# Nanobody substitutions at a helical face of a TetR/AcrR regulator

The surface this nanobody covers is a largely helical face of a TetR/AcrR family transcriptional regulator. It is rich in glutamates, with arginines and hydrophobic side chains set among them. All the structures and binding effects described here are computed, and none has been measured.

Target sequence: MGVMMGGRRGDTREQIRRVALELFAEQGYEKTSLREIAERLGVTKAALYYHFKTKEDIIASLFEEVGERMDELVTWAKSQPMTREHRIEVLERYAEMMRGPAGDLMRFMSQNQQEVRDLKPGEDARARFRSLARVLADDRDPVVDQLRARLSIMSLHMSVFLTNDMDISDDQRHEAALEIAMELIDGSRSRAPGRRPAN

Starting nanobody: QVQLVESGGALVQPGGSLRLSCAASGRTSGIFSMRWYRQAPGKEREWVAYISLKIPLILYEDSVKGRFTISRDDARNTVYLQMNSLKPEDTAVYYCAAKASRDGTLKRYWGQGTQVTVSS

Predicted starting complex, target first:
């Protein structure tokens, strides 16, 4: 018993990304060099360079990981009937993503807004957002429910942008955003199969 | 790891009441939400009730709404299901489930179940 999947806390790429994000938050993205990241991690620059050639590559790898996790979430969400319970579980999983690498990416974007405008692999990100929203409410659902689904998802990942002037903790932000998301999605209903209106 | 132990299942007459308990132990600080499911003989397991431990949200399956109440005792890491006005169709094994964060993802943990039988 002991088959361990790789890529946990010992994953060098993940540790590089974590340390890079810490330094970006402390001194700014523009002022941070690969050498400083290597020093903070306790490795040589050559060892870091084996994984990432530039700091832009570090951020791109974060976009890639988030995209893969989104694809997994969308695939899983589509594999089950869209009941009220399933909508809740989709939002719970998305909220948990915002506590990990996806949340780190959102925080980075909020802190480096000028630099981020030129770093967007935006079409893929927008397509993934639309895919998740359509799982929760598709084109056959009322427009109000389609909008509720989109706003629910947005409340979870846009909260860091919306609260940057508030003196609140990460936990307070996450919990408030989740409460709003759940209120919005709870107003949506599972599409009733085939029932005709009386008349 | 999270471990869940249900208790309180019993034989009861129609119209009666029962309170089920689900005690959580282990790494309980990461528990995000708790749910009750039930499985009648020959049927698929179905969701019954949901309570979030992070936000003020409680939800019920339509057939139990108004008769069942889910609640929590944070000090004891325990969730309850108060079942009133019980009907024969409520007969099932009732399972508690928890969703807890582990290594950045939510995992589901199941209890062993407790039998509820409603018959005269």
């Amino acid at each position: 018993m002991g088959v361990m999947m790789g890529g946990r806390r010992g994953d060098t790429r993940e540790q590089i990304r974590r340390v890079a994000l810490e330094l970006f938050a402390e001194q700014g993205y523009e002022k941070t060099s690969l050498r400083e990241i290597a020093e903070r991690l306790g490795v040589t620059k050559a060892a870091l360079y084996y994984h990432f050639k530039t700091k832009e590559d570090i951020i791109a790898s974060l976009f890639e990981e988030v995209g893969e996790r989104m694809d997994e979430l969308v695939t899983w969400a589509k594999s089950q009937p869209m009941t009220r319970e399933h909508r809740i579980e989709v939002l719970e999983r998305y909220a948990e993503m915002m506590r990990g690498p996806a949340g780190d990416l959102m925080r980075f974007m909020s802190q480096n807004q000028q630099e981020v405008r030129d770093l967007k692999p935006g079409e893929d990100a927008r397509a993934r957002f639309r895919s998740l929203a359509r799982v929760l409410a598709d084109d056959r659902d009322p427009v109000v429910d389609q909008l509720r689904a989109r706003l629910s998802i947005m409340s979870l990942h846009m909260s860091v942008f919306l609260t940057n002037d508030m003196d609140i903790s990460d936990d307070q932000r996450h919990e408030a955003a989740l409460e709003i998301a759940m209120e919005l999605i709870d107003g949506s209903r599972s599409r009733a199969p085939g029932r005709r209106p009386a008349n | 790891q999270v471990q869940l132990v249900e208790s309180g299942g019993a034989l009861v007459q129609p119209g009666g009441s029962l309170r089920l308990s689900c005690a959580a132990s282990g790494r309980t600080s990461g528990i995000f939400s708790m749910r009750w499911y039930r499985q009648a003989p020959g049927k698929e397991r179905e969701w019954v009730a949901y309570i979030s431990l992070k936000i003020p949200l409680i939800l019920y399956e339509d057939s139990v709404k108004g008769r069942f109440t889910i609640s929590r005792d944070d000090a004891r890491n325990t969730v309850y299901l108060q079942m009133n006005s019980l009907k024969p169709e409520d007969t099932a094994v009732y399972y508690c489930a928890a969703k807890a964060s582990r290594d950045g993802t939510l995992k589901r943990y199941w209890g062993q179940g407790t039998q509820v039988t409603v018959s005269s």

Residues are numbered sequentially along each chain, not by an antibody scheme. Each round alters the parent, meaning the best design so far, and is judged against it. CDR1, CDR2 and CDR3 are the nanobody's variable loops.

Round 1. Leucine 57 to glycine removes a CDR2 side chain that rests against the target's Met182. The modelled interface deteriorates sharply, and no reliable binding pose emerges. Lost hydrophobic contact and a more flexible backbone are both plausible causes.

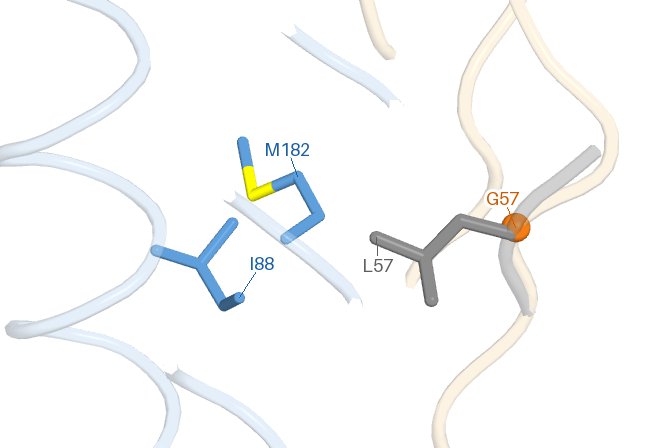
Leucine 57 to glycine, overlaid on the parent's pose near target Ile88 and Met182, with the old side chain gray, the new residue orange and target residues blue. Dashes in these pictures mark polar contacts in a single prediction; the discussion ignores those that don't recur across predictions.

Round 2. In CDR1, phenylalanine 32 to aspartate replaces a ring lying against target Glu92 and Leu178. Predicted affinity is essentially unchanged, and the parent stays. Asp32 sits near the like-charged target Glu96, but binder Lys54 and Leu57 pick up contacts with target Glu175 and Arg189, respectively, which may compensate.

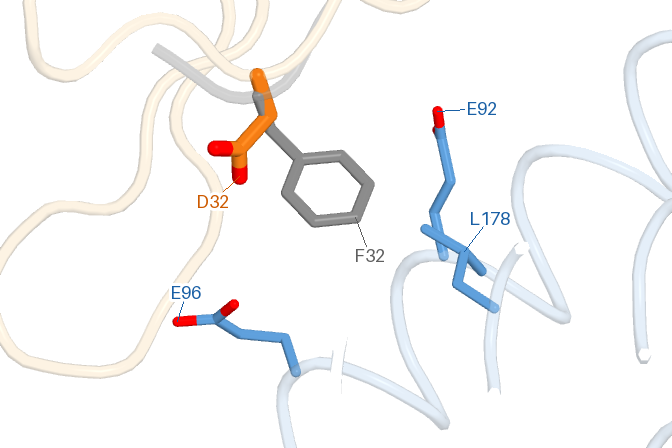
Phenylalanine 32 to aspartate, with target Glu92, Glu96 and Leu178.

Round 3. Arginine 35 to lysine alters a residue that forms salt bridges with target Glu85 and Glu92. The predicted loss is large, and the variant cannot be placed with confidence. Lysine keeps the charge, so the site probably depends on arginine's reach and its broad guanidinium group to span the glutamates.

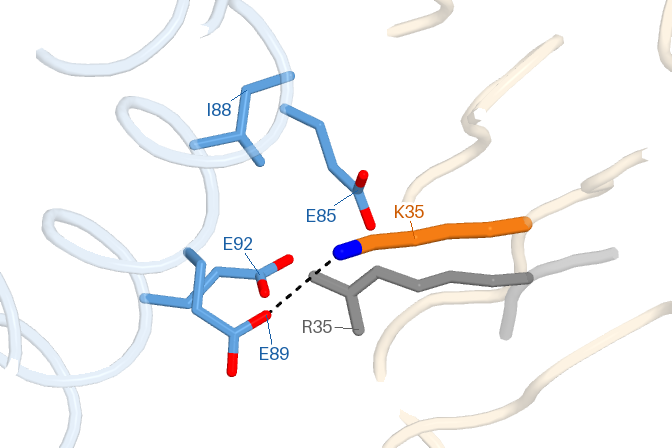
Arginine 35 to lysine, with target Glu85, Ile88, Glu89 and Glu92.

Round 4. Arginine 35 to lysine is paired with proline 56 to tyrosine, at a CDR2 position touching target Glu179. Predicted affinity decreases steeply, again without a dependable pose. Lys35 alone does similar damage, so this says little about the tyrosine except that it offers no rescue.

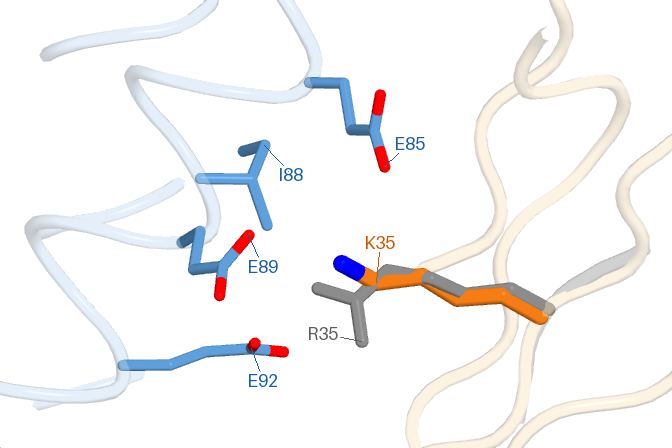
Arginine 35 to lysine in the paired variant, with target Glu85, Ile88, Glu89 and Glu92.

Round 5. Serine 101 to lysine changes a CDR3 residue that hydrogen-bonds to target Glu96. The result is a large predicted loss. No trustworthy pose is available to explain it, but a long side chain may not fit where serine does, even with a charge that complements the glutamate.

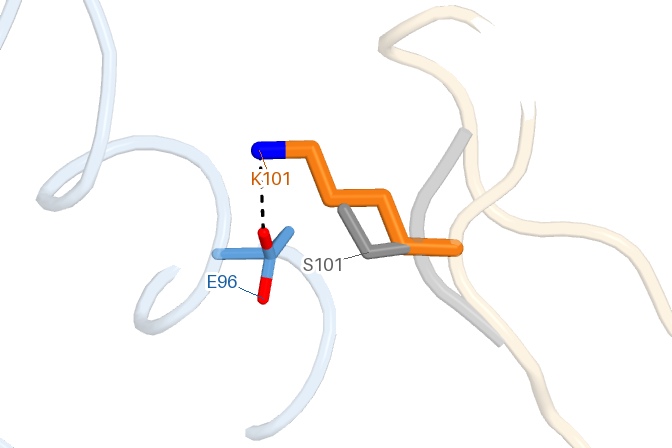
Serine 101 to lysine, with target Glu96.

Round 6. Proline 56 to aspartate replaces the ring that touches target Glu179. The modelled interface deteriorates greatly, leaving the binding geometry uncertain. Aspartate may be repelled by that glutamate, and the loop may also miss proline's rigidity. The starting design is still the parent.

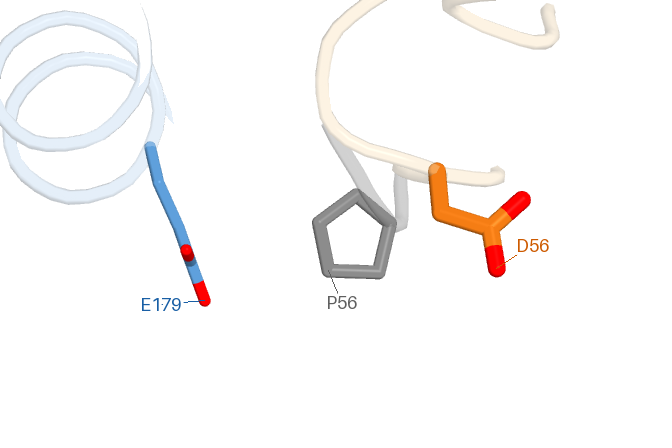
Proline 56 to aspartate, with target Glu179.

Round 7. Lysine 99 to arginine concerns a CDR3 residue that pairs with target Glu89 while lying close to the positive target Arg93. Predicted affinity holds about level, so the substitution is not kept. Arg99 retains the salt bridge and adds packing against Glu89, but it still puts a positive charge beside Arg93.

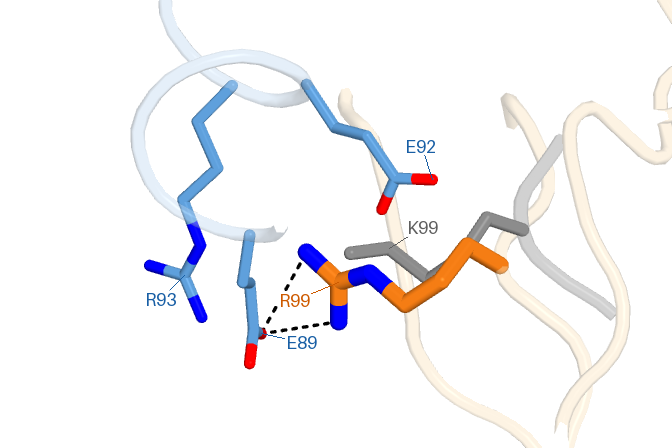
Lysine 99 to arginine, with target Glu89, Glu92 and Arg93.

Round 8. Leucine 59 to lysine comes with aspartate 103 to arginine. Leu59 in CDR2 leans on target Arg84 and Ile88, while Asp103 in CDR3 has no consistent partner. The predicted gain is large, and this variant becomes the parent. Lys59 still touches Ile88 and forms a salt bridge with target Asp186. Arg103 pairs with the target's Glu14 and Asp104 and touches its Gly100. Elsewhere, binder Asp62 pairs with target Arg84, and the backbone of binder Gly104 hydrogen-bonds to target Glu96. Better charge matching with an acidic surface is the likely reason, though this round cannot divide the credit.

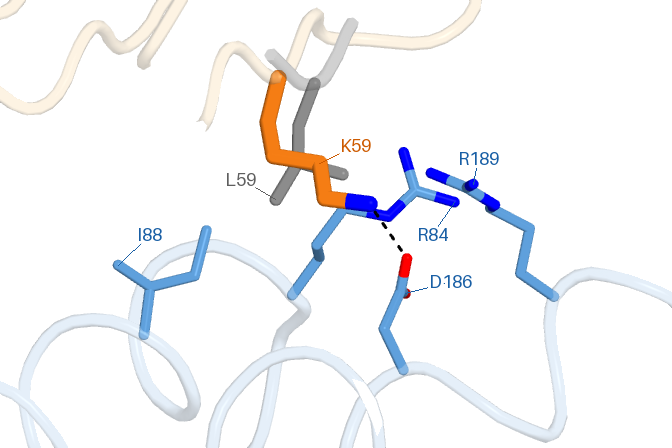
Leucine 59 to lysine, with target Arg84, Ile88, Asp186 and Arg189.

Round 9. Arginine 103 to lysine and arginine 108 to lysine are made together in CDR3. The first arginine contacts target Glu14, Gly100 and Asp104, and the second pairs with target Glu89. Predicted affinity decreases, and both arginines stay. Lys108 preserves its salt bridge, whereas Lys103 makes no lasting contact. That points toward position 103 without isolating it.

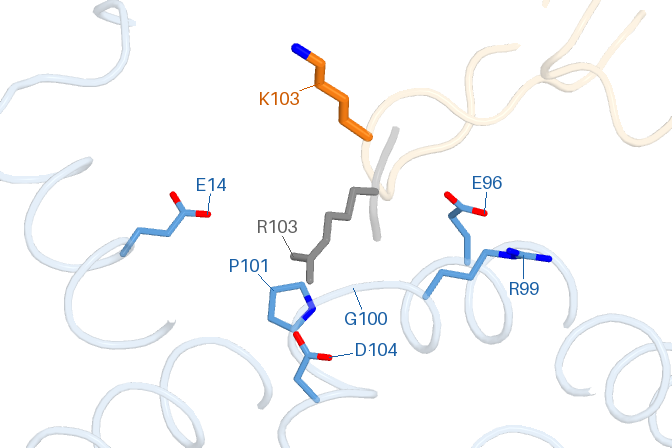
Arginine 103 to lysine, with target residues including Glu14, Gly100 and Asp104.

Round 10. Glycine 104 to tyrosine adds a side chain where the CDR3 backbone hydrogen-bonds to target Glu96. The modelled interface improves, giving a new parent. In place of that backbone bonding, Tyr104 lies against target Arg99, Gly100 and Pro101. The ring probably gains by covering surface that glycine leaves exposed.

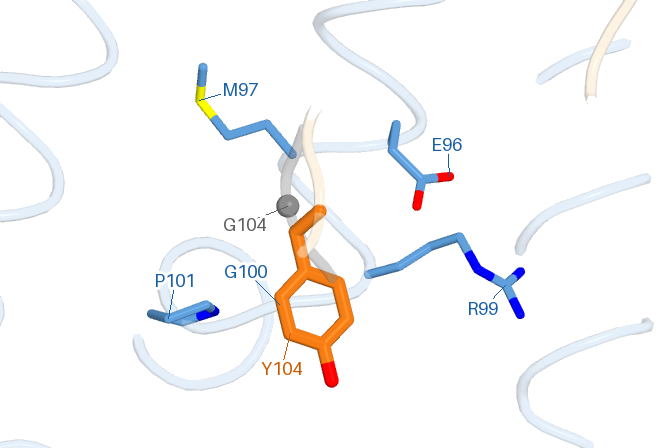
Glycine 104 to tyrosine, with target Glu96, Met97, Arg99, Gly100 and Pro101.

Round 11. Leucine 106 to threonine shortens a CDR3 side chain nestled against target Glu92, Arg93 and Glu96. A predicted loss follows, and leucine is retained. Thr106 no longer reaches Glu92, and other contacts shift, with binder Phe32 leaving target Leu178 and meeting Glu96. Leucine's larger nonpolar surface seems better suited to the carbon stems of these charged residues.

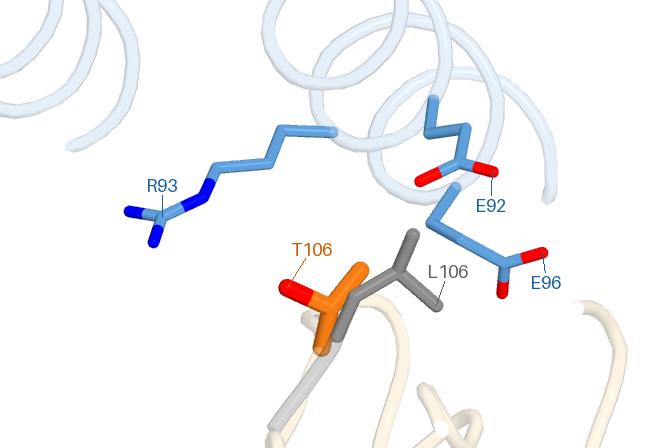
Leucine 106 to threonine, with target Glu92, Arg93 and Glu96.

Round 12. Lysine 99 to leucine removes the charge that pairs with target Glu89 and sits near target Arg93. Predicted affinity increases, and Leu99 is carried forward. It packs against target Glu89 and Glu92, and binder Leu106 gains a backbone hydrogen bond to Arg93, although binder Pro56 and Lys59 lose some packing. Since arginine here makes little difference, relieving repulsion while adding nonpolar contact may be worth more than the salt bridge.

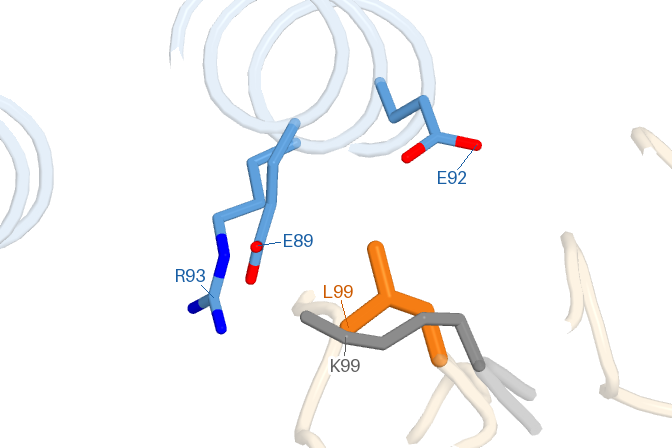
Lysine 99 to leucine, with target Glu89, Glu92 and Arg93.

Round 13. Lysine 59 to leucine restores the starting residue at a position now paired with target Asp186. There is no clear predicted gain or loss, and the parent keeps lysine. Leu59 touches target Ile88, while the bridge from binder Asp62 to target Arg84 disappears. Lys59 thus looks dispensable in this background, which suggests that Arg103 supplies much of the gain in round 8.

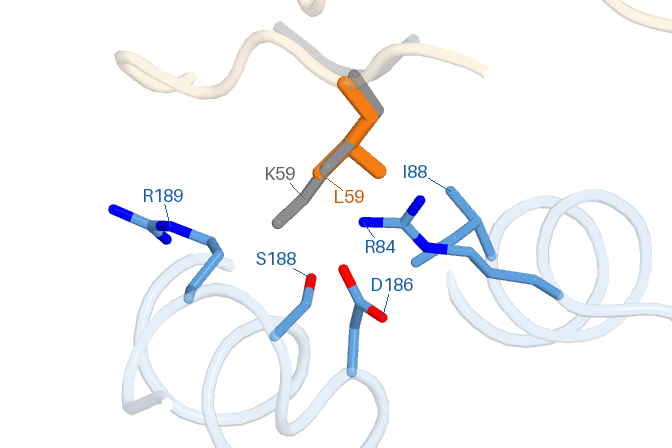
Lysine 59 to leucine, with target residues including Arg84, Ile88 and Asp186.

Round 14. Leucine 99 to methionine is combined with leucine 106 to asparagine. Between them, these leucines cover target Glu89, Glu92, Arg93 and Glu96. The modelled interface deteriorates severely, and the parent stands. Met99 touches only Glu89 and Asn106 only Arg93, while binder Tyr104 loses contact with target Arg99 and Gly100. CDR3 packing appears to loosen broadly, but neither substitution can be blamed alone.

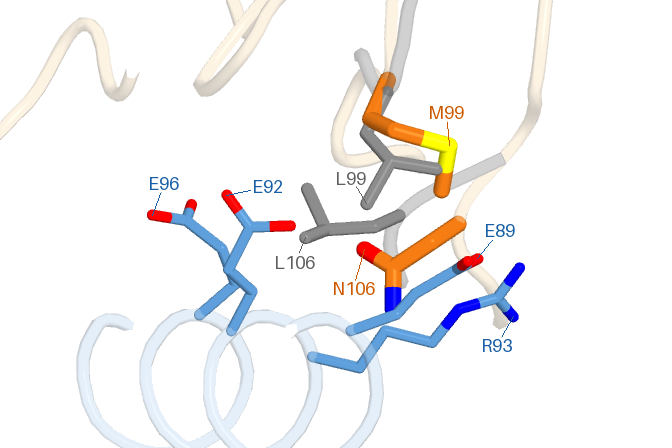
Leucine 106 to asparagine and leucine 99 to methionine, with target Glu89, Glu92, Arg93 and Glu96.

Round 15. Threonine 105 to alanine trims a CDR3 residue that hydrogen-bonds to target Arg69. Predicted affinity stays much the same, and threonine remains. Ala105 only grazes target Glu96, so the lost bond probably contributes little, perhaps because water can satisfy the same groups.

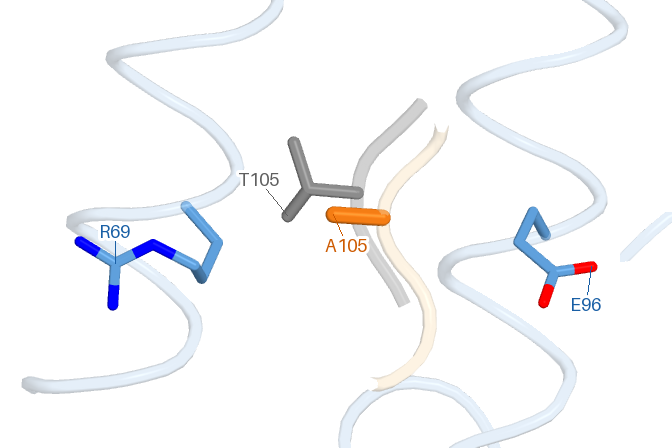
Threonine 105 to alanine, with target Arg69 and Glu96.

Round 16. Tyrosine 104 to glycine accompanies arginine 108 to aspartate. The tyrosine covers target Arg99, Gly100 and Pro101, and the arginine pairs with target Glu85 and Glu89. Together they bring a predicted loss, and neither is kept. Gly104 scarcely reaches target Glu96, while Asp108 pairs with target Arg93 but lies near the negative Glu89. Losing the ring probably costs something, given round 10, but the share due to the charge reversal is unresolved.

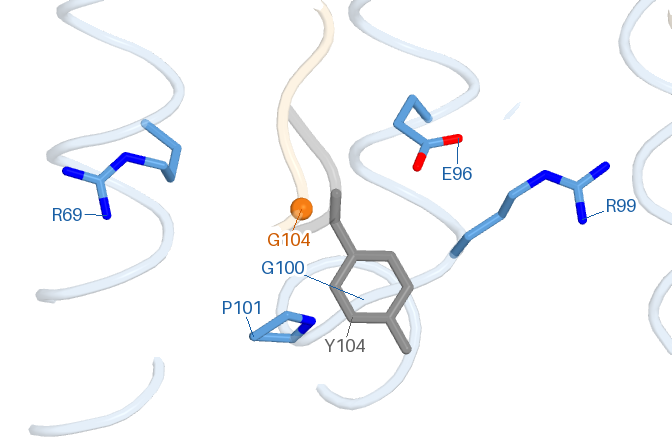
Tyrosine 104 to glycine, with target Arg69, Glu96, Arg99, Gly100 and Pro101.

The best design overall is the parent from round 12. It carries leucine 59 to lysine, lysine 99 to leucine, aspartate 103 to arginine and glycine 104 to tyrosine. Its interface is modelled with confidence, and its predicted gain over the start is large.

Final nanobody: QVQLVESGGALVQPGGSLRLSCAASGRTSGIFSMRWYRQAPGKEREWVAYISLKIPLIKYEDSVKGRFTISRDDARNTVYLQMNSLKPEDTAVYYCAALASRRYTLKRYWGQGTQVTVSS

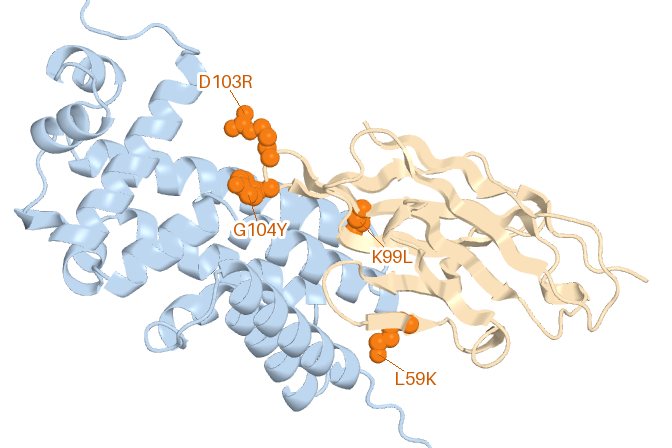
The whole final complex, with the target pale blue, the binder pale orange and side chains that differ from the start as orange spheres.

Against this target, the predictions favor a binder that meets the helix bearing Glu85, Glu89, Glu92 and Glu96 with both well-placed polar groups and nonpolar packing. On the binder, that means arginine at 35, a small hydrogen-bonding serine at 101, leucines at 99 and 106, and a tyrosine ring at 104. Binder Ser33, Tyr37, Trp47, Tyr50 and Arg108 also contact this helix, though none is varied alone. In CDR2, the predictions favor keeping Pro56 and the hydrophobic Leu57. Arginine also appears preferred at 103, although it shows no steady contact in the final model, so its role is uncertain. Binder positions 32, 59 and 105 tolerate the alternatives tried.

The changes to avoid are lysine at 35 or 101, aspartate at 56, glycine at 57 and a smaller polar residue at 106. Acidic as this surface is, the predictions reward positive charge only where it fits, and beside the target's Arg93 they prefer a neutral leucine to a salt-bridging lysine.